Designing a minibinder for a bacterial thioredoxin domain

A tryptophan sits on a loop of this bacterial thioredoxin domain-containing protein, just ahead of a closely spaced pair of cysteines. Its broad ring is the landmark of the site approached by a helical minibinder of 74 residues. The structures and effects on binding described here are computed, so they are plausible estimates rather than measurements.

Target sequence: MKQLSVLLFAILAFMQIANAQNLTSVDFSARDIDGEDRSFQEFLQQVRGSEDSPKKGVVIISFWALWCKPCKEEMKAIQPIFEQHADKNIHFLAINTDKPRSIAKVKAYVKSQGYPYEFWLDPNSEVFNKLNGQSMPYSLILNEKGELLKKSVGFIAGDEEHVEEVMMGYLE

Starting binder sequence: QNLYNYTEKELLKIVDYFDEVAMNPTPEGFEEVRRVFLAVERAYENGYLSEEYYDYFYELQEKLAFIASQLAQQ

A model of the two together, with the target as the first chain:
């Protein structure tokens, strides 16, 4: 009977709406890897531009730690995509969750890799928890309005192609 | 007296080993870190772990869960 199918679609639609609302209203602040204070809402404002010159944009938030090998593999795999599309309004915000005692090692690792990403620090996992992170790698793809385009947990080789598809599909 | 069952130096060595196993998980490494975690967990649960070291316990818990998840994917 069609009643069960209608209930299933309603449940799926509700889950989609709830997830978008939970993430589009989230704001947070952090220090970046150079010790400067950062606000995520100010970051998004710069991505979307002004009312006189609005811009479509994509932001990837990815949580990582030095001990997380698949996190490091994701950052490495994404690099050629960001270099290929350097003229696009795309941003990678890598948020590190290592403890304060490891900050010098985090800085050295980032410097050695030369990634074209933003690096912010979340040493008490407050941002990770606020964004409903449960396990790493944890990645969110947002548009310039803070609306969720994709959420991912884990990383295996080839997943970066799906990330590229989402970003370029939105920017079209 | 048993409140000082773990020193910070000992906990840091334990964290370093959990990091090593997390970067290259094996069933044997998992069994070793699991046994160590259970010992630290008993100290935590029975009030023998100083409150200033609770973050180490939570750190080990997260890494153990990560290692288990990586092995389940193999």
């Amino acid at each position: 009977m069609k009643q069960l199918s209608v209930l299933l679609f309603a449940i799926l639609a509700f889950m989609q709406i709830a997830n978008a609302q939970n993430l589009t209203s989230v704001d947070f602040s952090a220090r970046d890897i150079d010790g400067e204070d950062r606000s995520f809402q100010e970051f998004l404002q710069q991505v979307r531009g002004s009312e006189d010159s609005p811009k479509k944009g994509v932001v990837i938030i990815s949580f990582w730690a030095l001990w997380c090998k698949p996190c490091k593999e994701e950052m490495k795999a994404i690099q050629p995509i960001f270099e290929q599309h350097a003229d696009k309004n795309i941003h990678f915000l890598a948020i590190n969750t290592d403890k304060p005692r490891s900050i010098a090692k985090v800085k050295a690792y980032v410097k050695s890799q030369g990634y074209p990403y933003e690096f912010w620090l979340d040493p008490n996992s407050e941002v990770f928890n606020k964004l409903n992170g449960q396990s790493m790698p944890y990645s969110l793809i947002l548009n310039e309005k803070g609306e969720l385009l994709k959420k991912s947990v884990g990383f295996i080789a080839g997943d970066e192609e799906h990330v590229e598809e989402v970003m370029m599909g939105y920017l079209e | 007296q048993n409140l000082y069952n773990y020193t910070e130096k000992e906990l840091l060595k334990i964290v370093d080993y959990f990091d090593e196993v997390a970067m290259n998980p094996t069933p044997e490494g998992f069994e070793e870190v699991r046994r160590v975690f259970l010992a630290v967990e008993r100290a935590y649960e029975n009030g023998y772990l100083s409150e200033e070291y609770y973050d180490y316990f939570y750190e080990l818990q997260e890494k153990l869960a990560f290692i288990a998840s990586q092995l389940a994917q193999q």

At the start, the binder surrounds the target's Trp67 with Asp19, Ala22 and Met23 from its first helix and Glu62, Lys63 and Phe66 from its third. Nearby, the binder's Leu12 and Glu59 meet the target's Arg101. Every replacement below is made in the binder, on the best design so far.

Round 1. What happens with aspartate in place of Glu52, phenylalanine in place of Ser69 and arginine in place of Gln73? All three original residues lie in the third helix, without steady target contact. Result: predicted affinity stays about level, and the starting design is retained. The binder shifts, its Phe69 meeting the target's Val153 and its Arg73 grazing the same stretch, but these contacts bring no net gain.

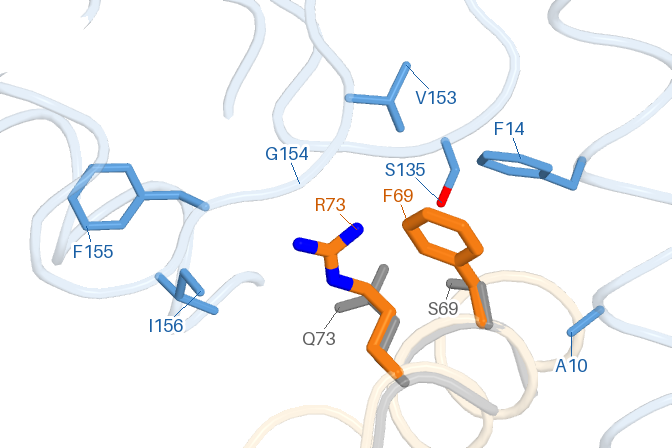
Phe69 and Arg73 near the target's Val153 to Ile156, with the old binder laid onto the new pose, old side chains gray, new ones orange and target residues blue. Here and below, any dashes link polar atoms that lie close in one sampled model; the description keeps to bonds found in a majority of the models.

Round 2. What about serine in place of Asp55 and tyrosine in place of Phe57, two third-helix residues with no lasting hold on the target? Result: predicted affinity rises, and both are carried forward. Neither new residue makes steady contact, although the binder's Met23 now reaches the target's Lys69. Any benefit from these positions is probably indirect.

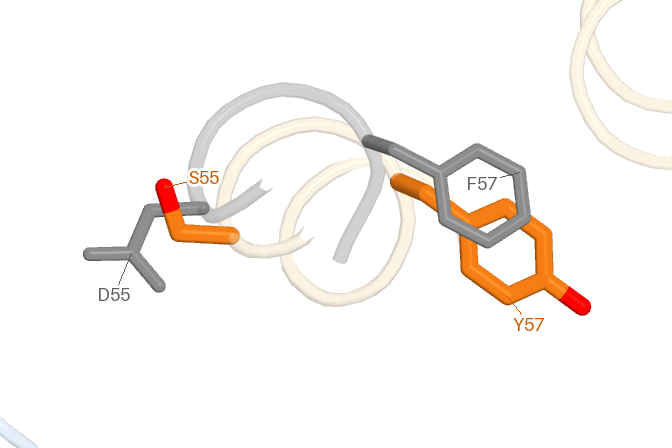
Serine in place of Asp55 and tyrosine in place of Phe57, with no target residue close enough to draw.

Round 3. How does the third helix respond to leucine in place of Glu62, arginine in place of Ala65 and phenylalanine in place of Ser69? Of the original three, only Glu62 has a steady partner, the target's Trp67. Result: a rise in predicted affinity makes this the best design so far. Leu62 lies against the target's Trp67 and Phe128, Arg65 hydrogen-bonds to the backbone of the target's Gln134, and Phe69 covers the target's Ser135 and Val153. The binder's Met23 loses the target's Lys69. Leucine plausibly suits two aromatic neighbours better than a charged glutamate does, but the three replacements share the credit.

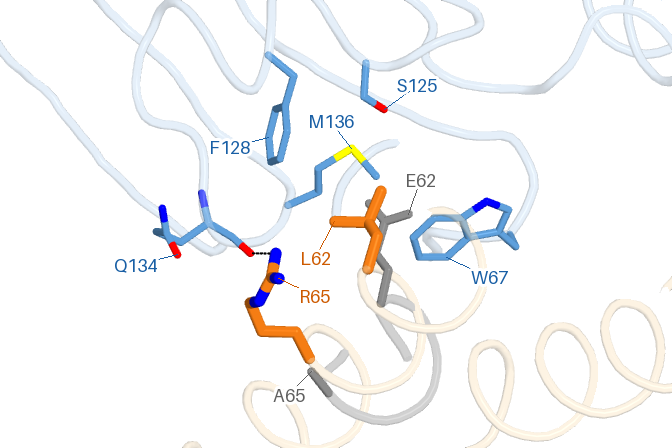
Leu62 and Arg65 with the target's Trp67, Phe128 and Gln134.

Round 4. What follows from aspartate in place of Leu62 and methionine in place of Gln70? Leu62 bridges the target's Trp67 and Phe128, while Gln70 only brushes the target's Pro70 and Met136. Result: predicted affinity falls sharply, and both are dropped. The binder moves, and although its Met70 rests on the target's Pro70, its Asp62 holds nothing. A short, charged side chain seems poorly suited to spanning the two rings.

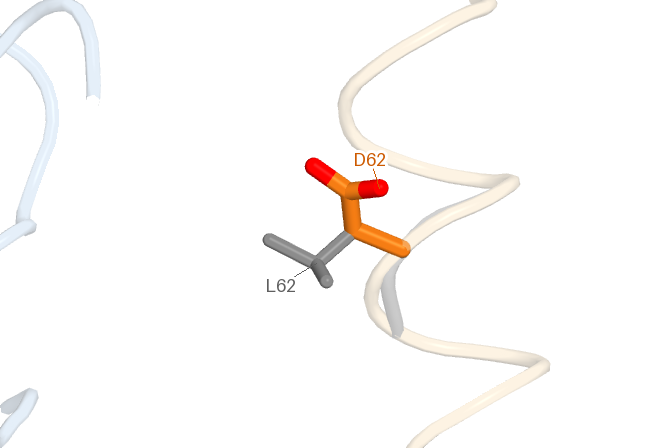
Aspartate in place of Leu62, with the old binder laid onto the new pose and no target residue close enough to draw.

Round 5. What comes of tyrosine in place of Asn24 and isoleucine in place of Lys63? Asn24 is a loop residue without steady contact; Lys63 leans on the target's Trp67, near the like-charged Arg101. Result: predicted affinity falls, so neither is kept. Ile63 still meets the tryptophan, Tyr24 finds no partner, and the binder's Phe69 leaves the target's Ser135 as small contacts form elsewhere. Removing a repulsion might be expected to help, and the contacts do not clearly explain the decline.

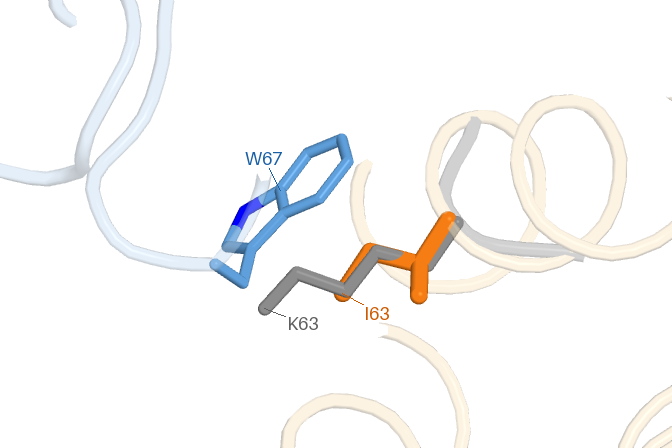
Isoleucine in place of Lys63 beside the target's Trp67, with the old binder laid onto the new pose.

Round 6. How does the design fare with isoleucine in place of Met23 and valine in place of Leu62? Both original residues touch the target's Trp67, and Leu62 also touches the target's Phe128. Result: predicted affinity falls steeply, and the pair is discarded. Ile23 keeps the tryptophan, but Val62 reaches only the phenylalanine. Length may therefore matter at position 62 as well as hydrophobicity, though Ile23 could contribute to the loss.

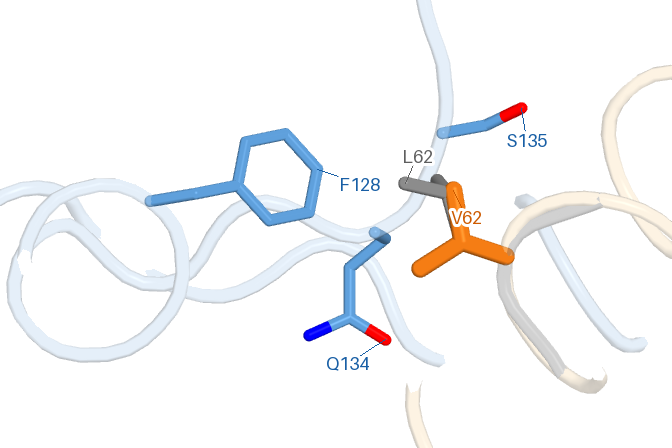
Valine in place of Leu62 near the target's Phe128, Gln134 and Ser135, with the old binder laid onto the new pose.

Round 7. What is the effect of serine in place of Asp19 and tryptophan in place of Phe66? Asp19 flanks the target's Trp67, and Phe66 nestles among the target's Trp67, Cys68, Pro70 and Met136. Result: there is a large fall in predicted affinity, and neither stays. The binder can no longer be placed reliably, so its new contacts are unknown. The larger ring may crowd the site, or Asp19 may be missed.

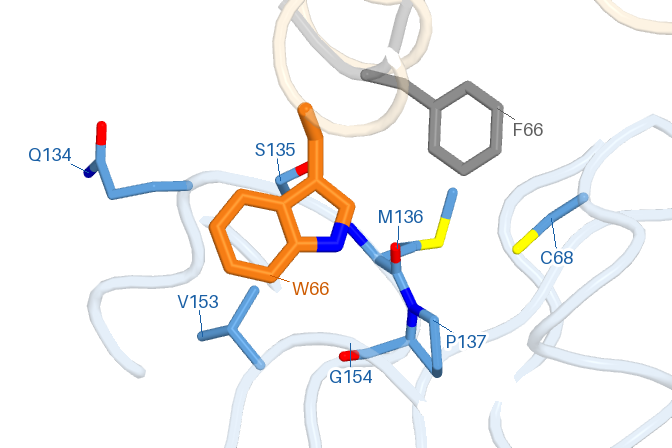
Tryptophan in place of Phe66 near the target's Cys68, Met136 and Val153, with the variant laid onto the earlier pose.

Round 8. What about serine in place of Arg65 and threonine in place of Phe69? Arg65 bonds to the backbone of the target's Gln134, and Phe69 lies on the target's Ser135 and Val153. Result: predicted affinity falls a long way, and the best design so far stands. Neither small residue holds the target. The binder shifts, its Phe66 loses the target's Met136, and its salt bridges rearrange around the target's Lys99 and Arg101. Together, the two large side chains appear to anchor this end of the helix.

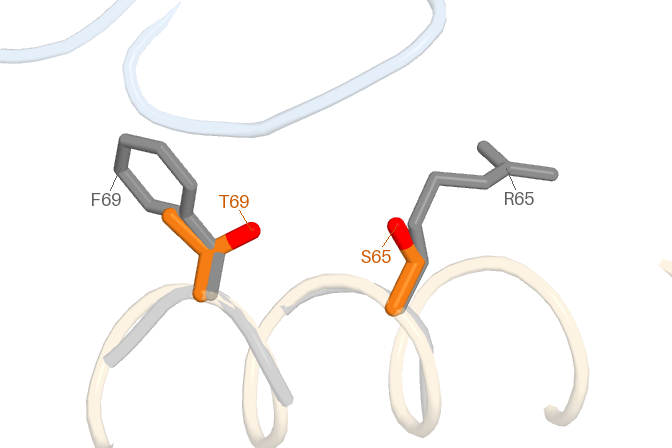
Ser65 and Thr69, with the old binder laid onto the new pose and no target residue close enough to draw.

Round 9. What happens with tyrosine in place of Asn24 and isoleucine in place of Phe66? Asn24 has no steady partner, whereas Phe66 meets the target's Trp67, Cys68, Pro70 and Met136. Result: predicted affinity falls heavily, and both are set aside. Ile66 touches the target's Trp67, Ser135 and Met136 but misses Cys68 and Pro70, and the binder's Leu62 slips off the tryptophan. Contacts gained elsewhere do not compensate. Tyr24 accompanied a milder fall in round 5, which suggests that losing the flat ring is the main cost.

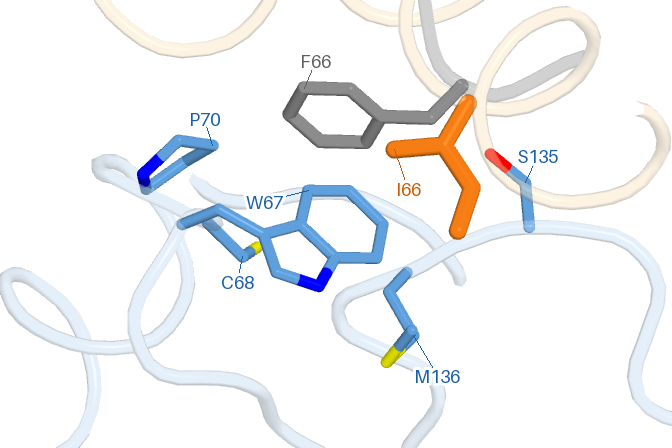
Isoleucine in place of Phe66 among the target's Trp67, Cys68, Pro70, Ser135 and Met136.

Round 10. What do valine in place of Asp19 and tryptophan in place of Ser55 do? Asp19 borders the target's Trp67, and Ser55 just skims the target's Lys99. Result: predicted affinity falls markedly, and neither is adopted. No dependable binding arrangement emerges. Both variants lacking Asp19 share this fate, hinting that it matters, but each also introduces a bulky tryptophan.

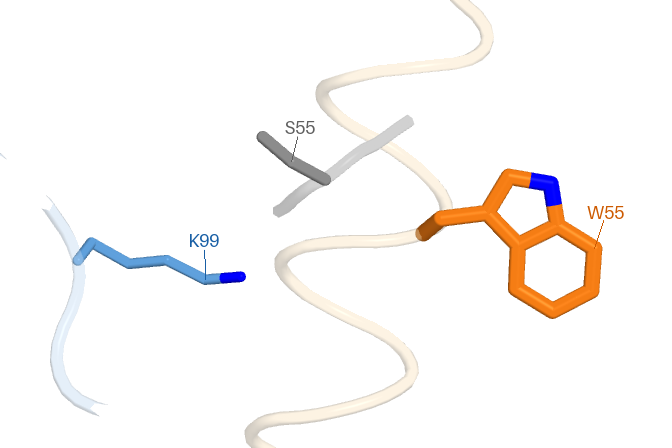
Tryptophan in place of Ser55 near the target's Lys99, with the variant laid onto the earlier pose.

Round 11. What follows from arginine in place of Glu59, alanine in place of Leu62 and lysine in place of Phe69? Glu59 touches the target's Lys99 and forms a salt bridge with its Arg101; Leu62 and Phe69 cover the target's aromatic pair and Val153, respectively. Result: a severe fall in predicted affinity rules out the set. The binder's position becomes uncertain. A positive charge facing positive target residues and the loss of two hydrophobic contacts could each be responsible.

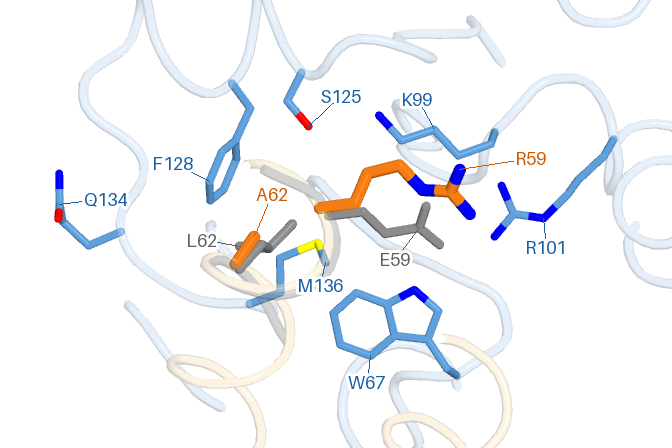
Arg59 and Ala62 near the target's Trp67, Lys99, Arg101 and Phe128, with the variant laid onto the earlier pose.

Round 12. How about alanine in place of Val15, threonine in place of Arg65 and leucine in place of Gln73? Val15 and Gln73 lightly touch the target's Arg101 and Gly154, respectively, while Arg65 bonds to the target's Gln134. Result: predicted affinity falls greatly, and none is retained. With no trustworthy pose to inspect, the lost hydrogen bond is only a suspect, though it fits round 8.

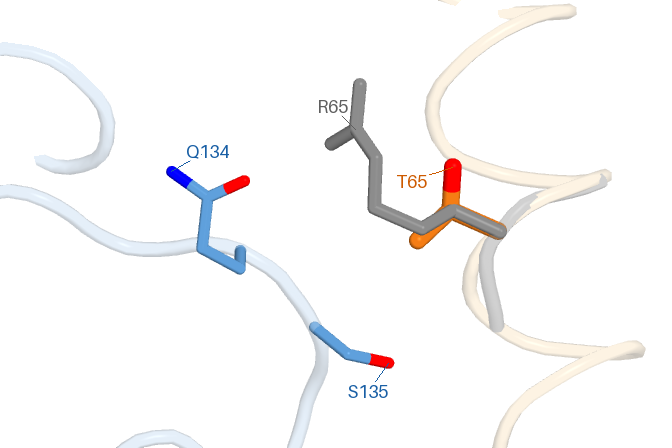
Threonine in place of Arg65 near the target's Gln134 and Ser135, with the variant laid onto the earlier pose.

Round 13. What comes of serine in place of Ala39 and phenylalanine in place of Tyr56? Ala39, in the second helix, has no steady target contact, and Tyr56 grazes the target's Arg101. Result: predicted affinity rises, giving a new best design so far. Ser39 stays clear of the target and Phe56 grazes the same arginine, so the contacts leave this gain unexplained.

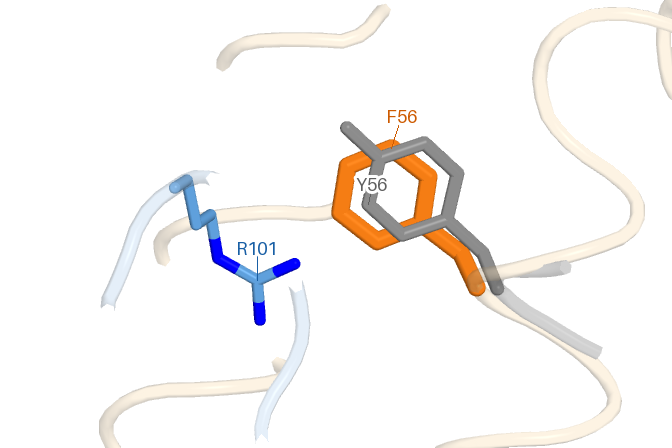
Phenylalanine in place of Tyr56 beside the target's Arg101.

Round 14. What is the effect of isoleucine in place of Pro27, glutamate in place of Gln70 and serine in place of Ala72? Only Gln70 touches the target, faintly, at Pro70 and Met136. Result: predicted affinity hardly moves, and the replacements are not kept. Glu70 settles against the target's Pro70, while Ile27 meets the target's Lys2 and Gln3 and Ser72 brushes its Ala10. Contacts with the start of the target chain apparently add little.

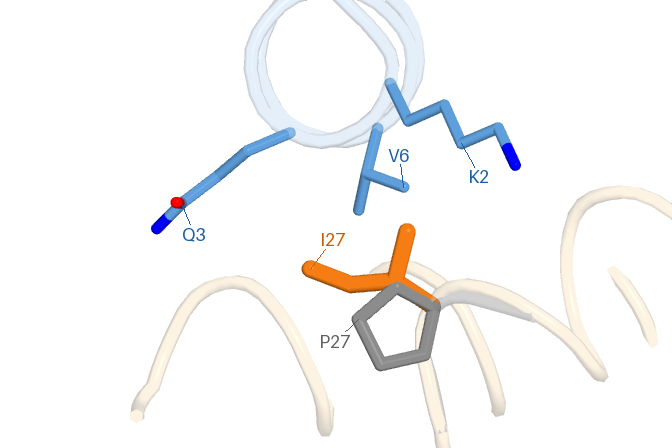
Isoleucine in place of Pro27 near the target's Lys2, Gln3 and Val6, with the old binder laid onto the new pose.

Round 15. What do glutamate in place of Gln70 and serine in place of Ala72 do on their own? As before, Gln70 skims the target's Pro70 and Met136, and Ala72 has no partner. Result: predicted affinity is essentially unchanged, so the best design so far remains. Glu70 again meets the target's Pro70, and Ser72 makes no steady contact. The similar outcome in round 14 implies that Ile27 makes little difference.

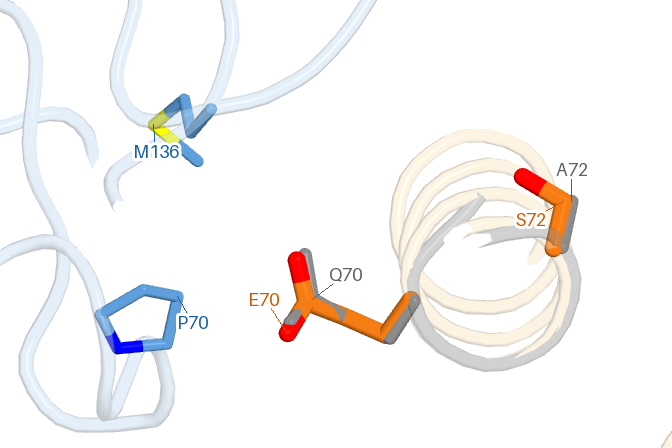
Glu70 and Ser72 with the target's Pro70 and Met136.

The best design overall comes from round 13 and carries Ser39, Ser55, Phe56, Tyr57, Leu62, Arg65 and Phe69. Its predicted affinity is far above that of the start, and its interface is modelled with confidence.

Final binder sequence: QNLYNYTEKELLKIVDYFDEVAMNPTPEGFEEVRRVFLSVERAYENGYLSEEYYSFYYELQLKLRFIAFQLAQQ

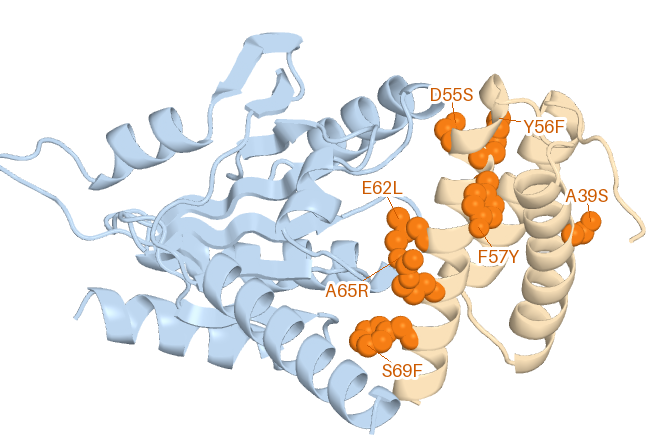
The final complex, with the target pale blue, the binder pale orange and side chains that differ from the start as orange spheres.

The predictions favor a binder that encloses the target's Trp67, mainly from the third helix, with Asp19 and Met23 supporting from the first. Binder position 66 suits a phenylalanine lying against the target's Trp67, Cys68, Pro70 and Met136. Position 62 suits a hydrophobic side chain, such as leucine, long enough to join the target's Trp67 and Phe128. Further along, the predictions favor arginine at 65, reaching the backbone of the target's Gln134, together with an aromatic ring at 69 over the target's Ser135, Val153 and Gly154. An acidic residue at 59 complements the target's Lys99 and Arg101.

Since replacements come in groups, the cautions are inferences. The predictions argue against short side chains at binder positions 62 and 65, threonine or lysine at 69, tryptophan or isoleucine at 66, a positive charge at 59, and removal of Asp19. Extra contacts at the rim of the site are not enough by themselves to raise predicted affinity.